The target is a competence protein from Bacillaceae, possibly a single domain of it.

Target sequence: MTIEKYYLINQHMMYMFGFHDRNGKVCTLVRQLDCAFIVDRSPMEILDDSLRCIGFNLKGAMDTSKIIMGNNMMCPVMINHIHSICVFPDKSHKHEDTIWFNPYHILRTQSLKRKTHIEFRNRRTLIIDSKLFSFNHKWKAAEQLSKITIENANNPISFIIEPPRKVRKRRSKIRK

Starting binder sequence: QSLLMRLLTKSQESLIDRFELLFSLYLAFGDDEDAESFPISEEEYRRYLRAFGEYVDERRREQ

Structure prediction before any mutation:
Amino acid sequence: MTIEKYYLINQHMMYMFGFHDRNGKVCTLVRQLDCAFIVDRSPMEILDDSLRCIGFNLKGAMDTSKIIMGNNMMCPVMINHIHSICVFPDKSHKHEDTIWFNPYHILRTQSLKRKTHIEFRNRRTLIIDSKLFSFNHKWKAAEQLSKITIENANNPISFIIEPPRKVRKRRSKIRK
Amino acid sequence: QSLLMRLLTKSQESLIDRFELLFSLYLAFGDDEDAESFPISEEEYRRYLRAFGEYVDERRREQ
């Protein structure tokens, strides 16, 4: 078993969550379709690294998600619109216990008392401390963000850019 | 056979798979009033996290 120093989210990523090592450093367990491994980076760092490698960053991606989906602490994040990679958290990204999911790999969910039982397309399962309706709302939001973002990227008219404000001439304040 | 017992028996091959299972079960059930549905206490869970962190540190040095 090896500890990965860096990880960029790819289409095989199913979910990931943070934990503390012996020295209090936050590491991430990443579950992919056929394997799991430890990354010596926090979940938030992995998200930011994955976005920065294609010219974005986490703050920008989260701001975009809030604009499209509504302002909240549990918004999905579009990682890579070219490869259709989107992730969403089961709770606030500020919590250390947050699990990040790739909705593409989720097959179905069902209620288990006040929790959610998740079945993935590869038949792995996970039980999480979230009510079914709440989890499904976040799952649906992630799928909507992915759809909207990909459609916007494929429609050239959606990239009509206003002239830069920094080159706007100063207007005369008063004229007779 | 309960859902919990099936999950425990499925995670039997590697230390990472066992950590993943126990961590996920604790996140799902650790704060429940119904302690009967979760096989370990918060104290036992924290001991396991510490031991796993030590294991990760050792593996890091072996690279």

All structures and effects on binding described here were computed, and none was measured.

The binder bearing Leu27→Arg was predicted to outperform the starting design. With leucine at this position in its second helix, the binder had no reliably modelled placement on the target. With arginine it had one, in which the new side chain formed salt bridges with target Asp90 and Asp97, hydrogen-bonded to the Asp97 backbone and lay against Asp97 and Ile99. Pairing with this acidic patch, which leucine cannot do, probably outweighed the repulsion from nearby target Lys91. This mutant became the baseline.

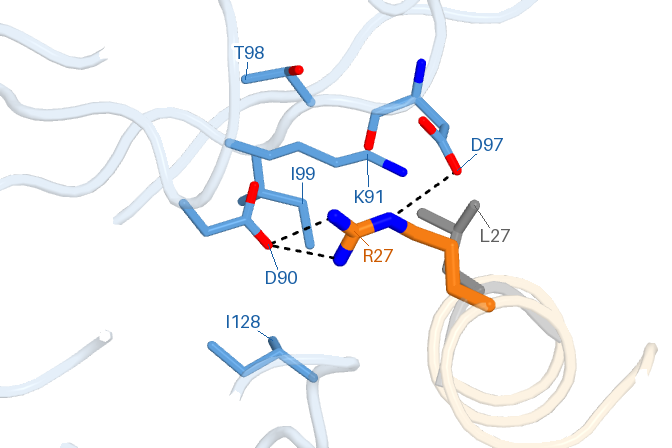
Leu27→Arg near target Asp90, Lys91, Asp97 and Ile99, with the old side chain in gray, the new one in orange and target residues in blue. The close-ups each come from a single predicted structure, whose polar contacts are dashed; the text counts only contacts that most of the models share.

The Arg59→Glu mutant stuck to the target less well than the baseline in the predictions, and was set aside. Arg59, in the binder's third helix, had hydrogen-bonded to the backbone of target Met1 and rested against Met1 and Ile3. Glutamate is shorter and cannot donate that bond, which may explain why the mutant had no dependable pose.

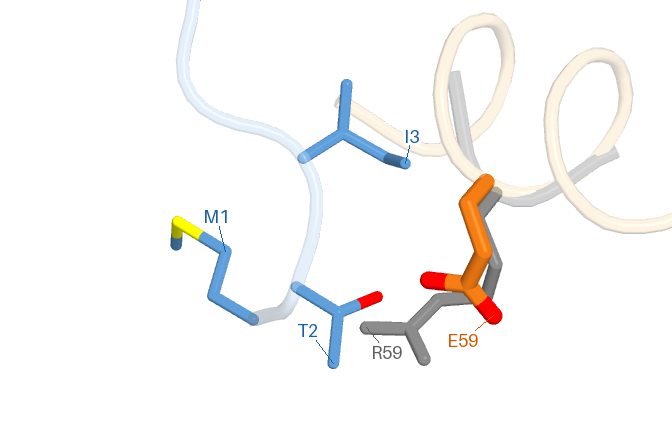
Arg59→Glu beside target Met1, Thr2 and Ile3.

Together, Ile16→Leu, Phe19→Trp and Arg60→Lys were expected to weaken binding. In the binder's second helix, Ile16 had touched target Met1, Leu29, Ala36 and Phe37, while Phe19 had met target Phe17, Phe19 and Leu29. Arg60, in the third helix, had formed salt bridges with target Asp21 and Asp40. Each mutation kept the chemical class but changed the shape, and the binder's placement became uncertain. No single mutation could be blamed, and none was kept.

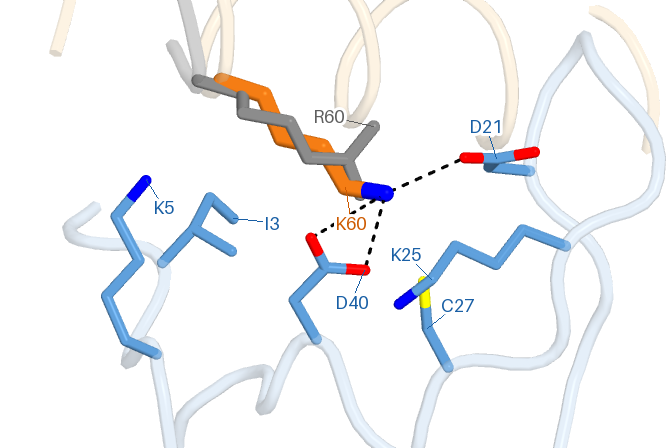
Arg60→Lys near target Asp21 and Asp40.

With Ala28→Pro, Asp32→Asn and Arg59→Trp in place, predicted binding fell sharply. Binder Ala28 had made a backbone hydrogen bond to target Lys115 and touched Ile127, and Asp32, in the following loop, had formed a salt bridge with the same lysine. Proline could have distorted the end of the second helix, asparagine removed the charge, and tryptophan may not have reproduced Arg59's contacts with target Met1 and Ile3. The mutant had no reliable pose to distinguish these possibilities, and was dropped.

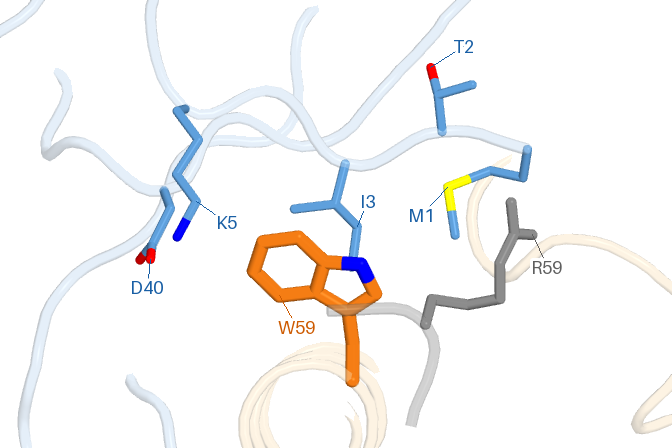
Arg59→Trp near target Met1, Thr2 and Ile3.

The binder bearing Asp17→Tyr and Ser24→Ala, both in the second helix, was predicted to fall far short of the baseline. Asp17 had formed salt bridges with target Arg31 and Arg124, and Ser24 had hydrogen-bonded to the backbone of target Ile127. Tyrosine lacks the charge and alanine the hydroxyl, so either loss or both could have left the binder without a settled position. The baseline stood.

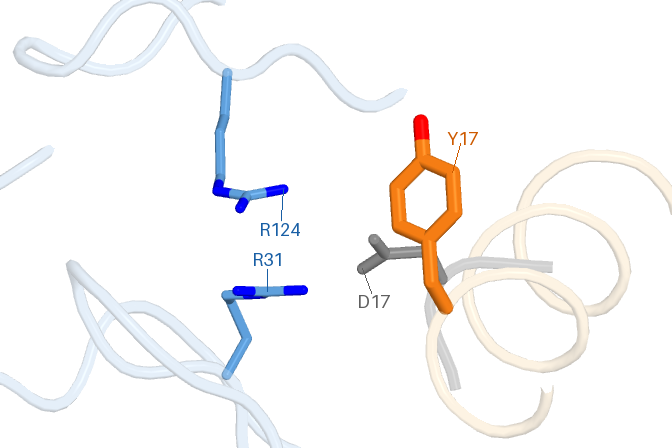
Asp17→Tyr beside target Arg31 and Arg124.

Carrying Arg60→Gln alone, the binder was modelled as holding the target less tightly than the baseline. Neutral glutamine could not replace the salt bridges to target Asp21 and Asp40, and no trustworthy pose emerged. This suggested that arginine's pairing with those acids helped anchor the third helix, and Arg60 was retained.

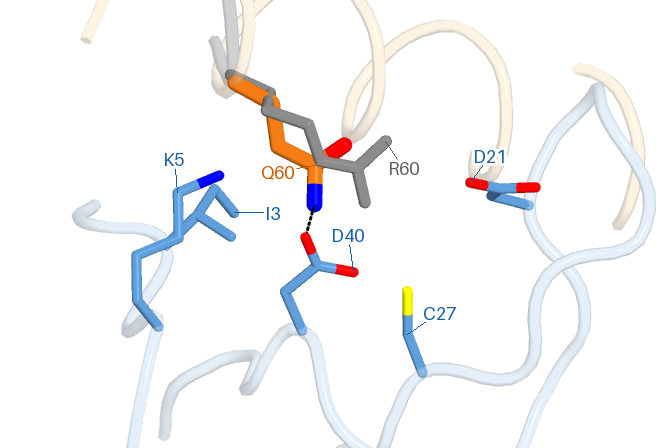
Arg60→Gln near target Asp21 and Asp40.

Gly53→Leu was expected to improve binding. The glycine, in the binder's third helix, had only grazed target Asp21 and Arg22, whereas leucine packed against both and reached target Phe19. It probably filled empty space, and leucine also favors a helix more than glycine does. The gain came even though binder Ser24 lost its hydrogen bond to target Ile127 and binder Val56 lost contact with target Phe19. This mutant became the baseline.

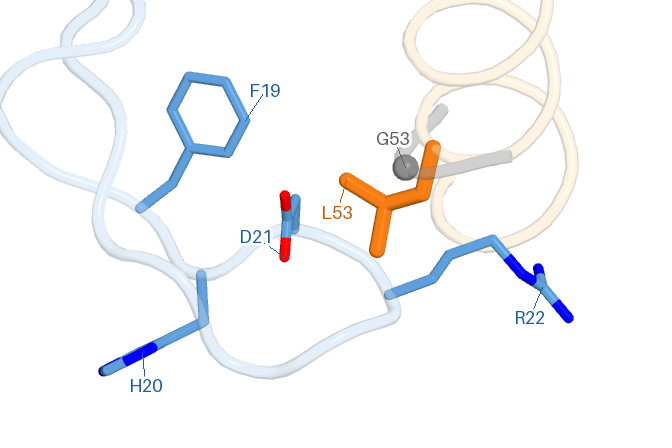
Gly53→Leu beside target Phe19, His20, Asp21 and Arg22.

With Gln12→Asn in place, computed binding stayed about level. Neither amide made lasting contact with the target from this binder loop, so shortening the side chain had little to disturb. The baseline kept Gln12.

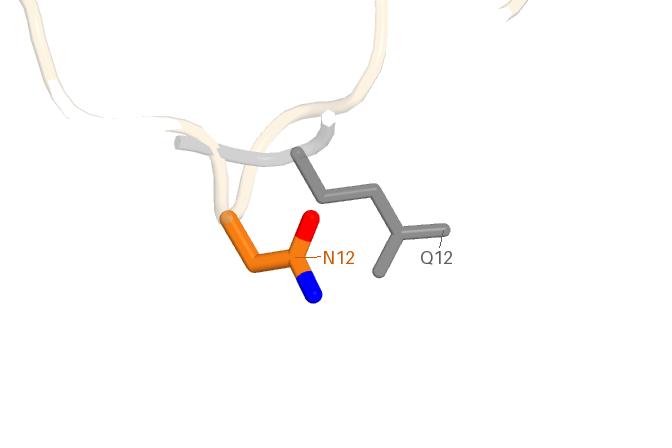
Gln12→Asn, with the old binder overlaid on the new pose and no target residue near enough to draw.

The Arg27→Tyr mutant underperformed the baseline in the predictions and was not kept. Tyrosine still lay against target Asp97, but made neither the salt bridge nor the backbone hydrogen bond that arginine had. Elsewhere, binder Ser24 regained its bond to target Ile127, and binder Tyr55 lost contact with target Met1. As with the original leucine, bulk without a positive charge appeared to be insufficient here.

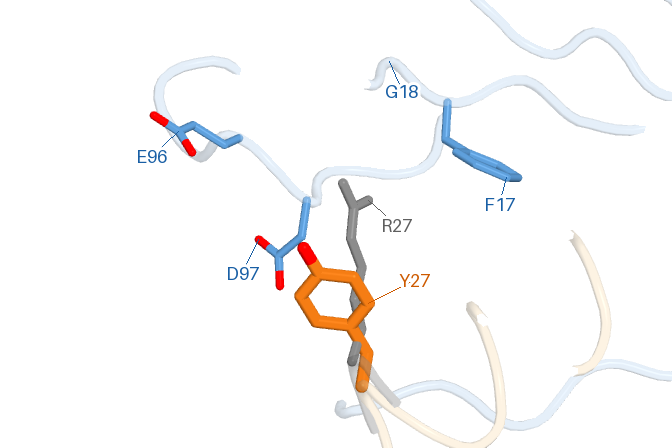
Arg27→Tyr near target Glu96 and Asp97.

The binder bearing Phe23→Tyr and Val56→Leu was predicted to stick to the target better than the baseline. In the second helix, Phe23 had touched target Phe17 and Phe19; tyrosine kept the Phe17 contact and added a hydrogen bond to the backbone of target Gly18. In the third helix, Val56 had only brushed target Met1 and Ile3, while the longer leucine settled against Ile3, Phe19 and Ile38, although binder Phe52 lost contact with target Phe19. Either the new bond or the fuller hydrophobic packing could have produced the gain, and both mutations entered the baseline.

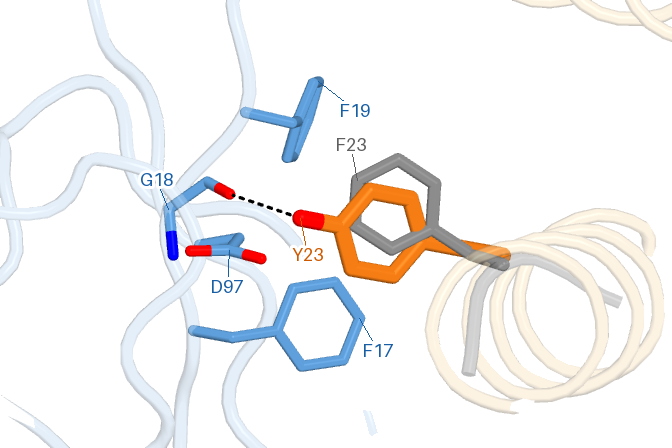
Phe23→Tyr beside target Phe17, Gly18 and Phe19.

Leu56→Thr was expected to weaken binding greatly. Threonine kept the contact with target Ile3 but no longer reached Phe19 or Ile38. Binder Phe52 picked up contacts with those residues and binder Asp57 met target Arg22, without making up the loss. A short, polar side chain seemed poorly suited to this hydrophobic patch, and Leu56 stayed.

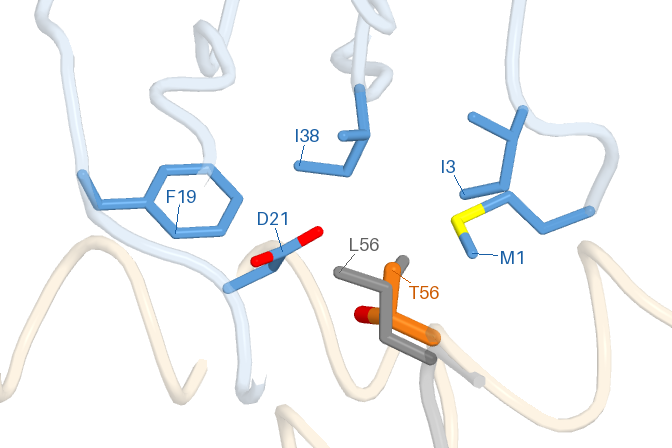
Leu56→Thr near target Ile3, Phe19 and Ile38.

With Lys10→Ala and Phe38→Tyr in place, predicted binding fell. Neither position, one in the binder's first helix and one in a loop, touched the target consistently before or after. The contacts did not explain the result, and the baseline was unchanged.

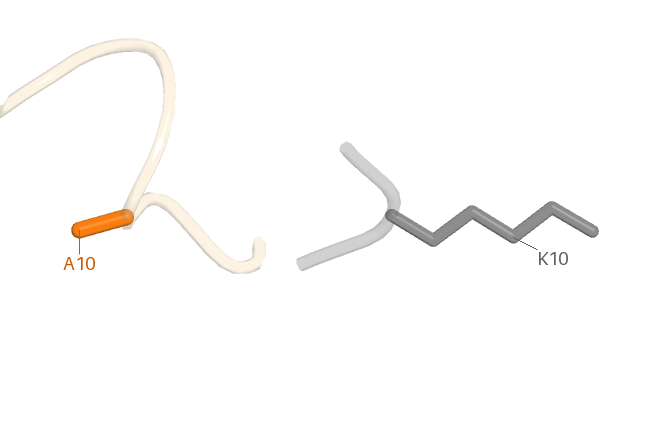
Lys10→Ala, with the old binder superimposed on the new pose and no target residue close enough to show.

The binder bearing Leu49→Phe and Arg60→Gln, both in the third helix, was computed to underperform the baseline. Leu49 had made no regular target contact, and phenylalanine only skimmed target His20. Gln60 touched target Ile3 and hydrogen-bonded to Asp40, but the salt bridges to Asp21 and Asp40 were gone. Binder Asp57 also ceased to sit near the like-charged target Asp21. The loss matched that of Arg60→Gln alone in direction, leaving the effect of Phe49 unclear. Neither mutation was kept.

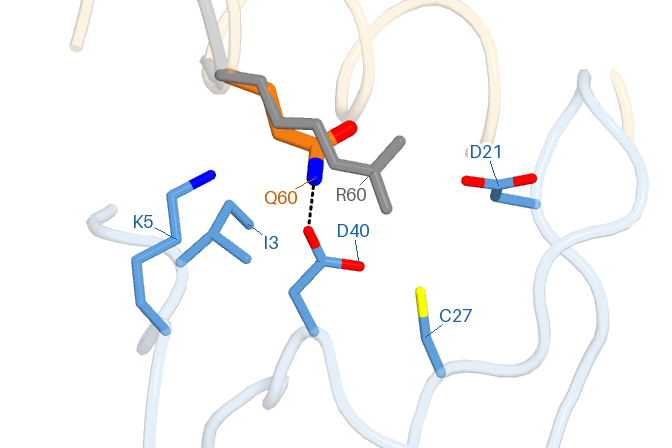
Arg60→Gln near target Ile3, Asp21 and Asp40.

The mutant combining Asp17→Glu, Asp32→Thr and Tyr55→Trp was predicted to grip the target better than the baseline. Glu17 preserved the salt bridge with target Arg31. In the loop, Asp32 no longer had a steady partner in the baseline, whereas threonine hydrogen-bonded to target Lys115. In the third helix, Tyr55 had touched target Met1, but tryptophan made no lasting contact. Binder Ile16, Glu20 and Arg59 also lost packing against target Leu29, Tyr15 and Met1, respectively. The new hydrogen bond may have helped, but no mutation was tested alone. All were carried forward.

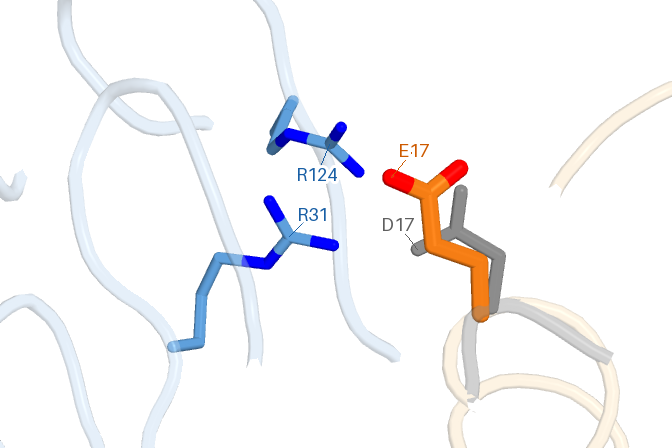
Asp17→Glu beside target Arg31 and Arg124.

Ile16→Val together with Arg60→Gln was expected to weaken binding. The smaller valine kept isoleucine's contacts with target Ala36, Phe37 and Ile38 but lost Thr2. Gln60 hydrogen-bonded to target Asp21 and Asp40 where arginine had formed salt bridges, and binder Trp55 and Gln63 gained contact with target Ile3. Losing the charge again seemed a likely cause, though valine may have contributed. The baseline remained.

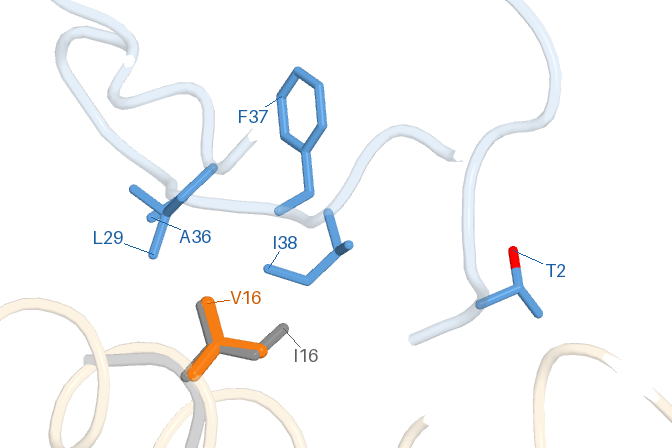
Ile16→Val near target Thr2, Ala36, Phe37 and Ile38.

With Tyr45→Phe in place, modelled binding was essentially unchanged. Neither ring engaged the target from this position in the binder's third helix, so the hydroxyl had no interface contact to lose. Tyr45 was retained.

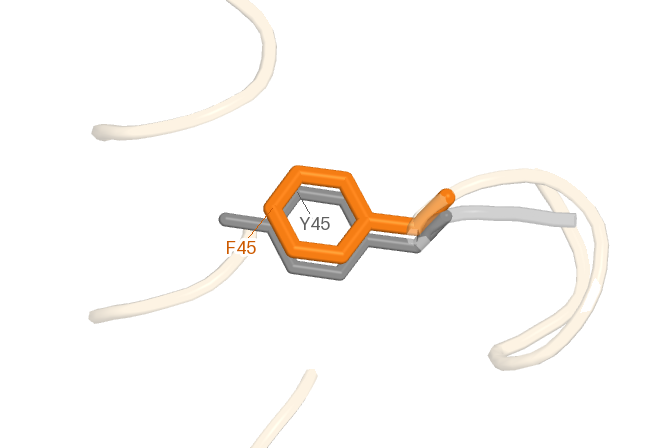
Tyr45→Phe, with no target residue near enough to draw.

The best design overall was the baseline carrying Asp17→Glu, Phe23→Tyr, Leu27→Arg, Asp32→Thr, Gly53→Leu, Tyr55→Trp and Val56→Leu. It was predicted to bind far better than the starting design, with a confidently modelled interface.

Final binder sequence: QSLLMRLLTKSQESLIERFELLYSLYRAFGDTEDAESFPISEEEYRRYLRAFLEWLDERRREQ

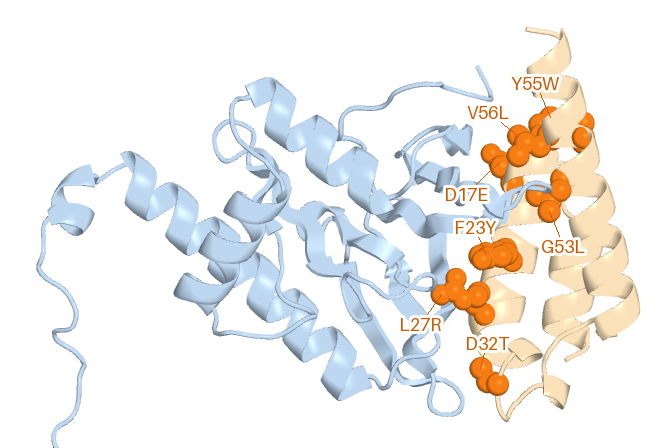
The final complex, with the target in pale blue, the binder in pale orange and side chains that differ from the start as orange spheres.

The predictions favored a binder that covered the target's hydrophobic strand surface with its second and third helices. Single mutations supported leucine at binder position 53, against target Phe19, Asp21 and Arg22, and at position 56, against Ile3, Phe19 and Ile38. Binder Ile16, Phe19, Tyr23 and Phe52 extended this cover in the final model, collectively reaching target Phe17, Phe19, Leu29 and Ala36 through Ile38, though their individual contributions were not isolated.

Around that patch, the predictions favored complementary charges, most clearly binder Arg27 against target Asp97 and binder Arg60 against Asp21 and Asp40. Arg59, beside target Ile3, was also preferred to glutamate. With less direct support, binder acids faced the target's basic residues: Glu17 and Glu20 at Arg31, Glu33 at Arg114, Asp34 at Lys115 and Asp57 at Arg22. Binder Ala28 and Thr32 added hydrogen bonds to target Lys115.

The changes to avoid, by these predictions, were neutral residues at binder positions 27 and 60, an acid at 59, glycine at 53 and a small polar residue at 56. Tyr17 and Pro28 were suspect but appeared only in combinations. Conservative swaps at positions 12 and 45, away from the target, offered no predicted gain.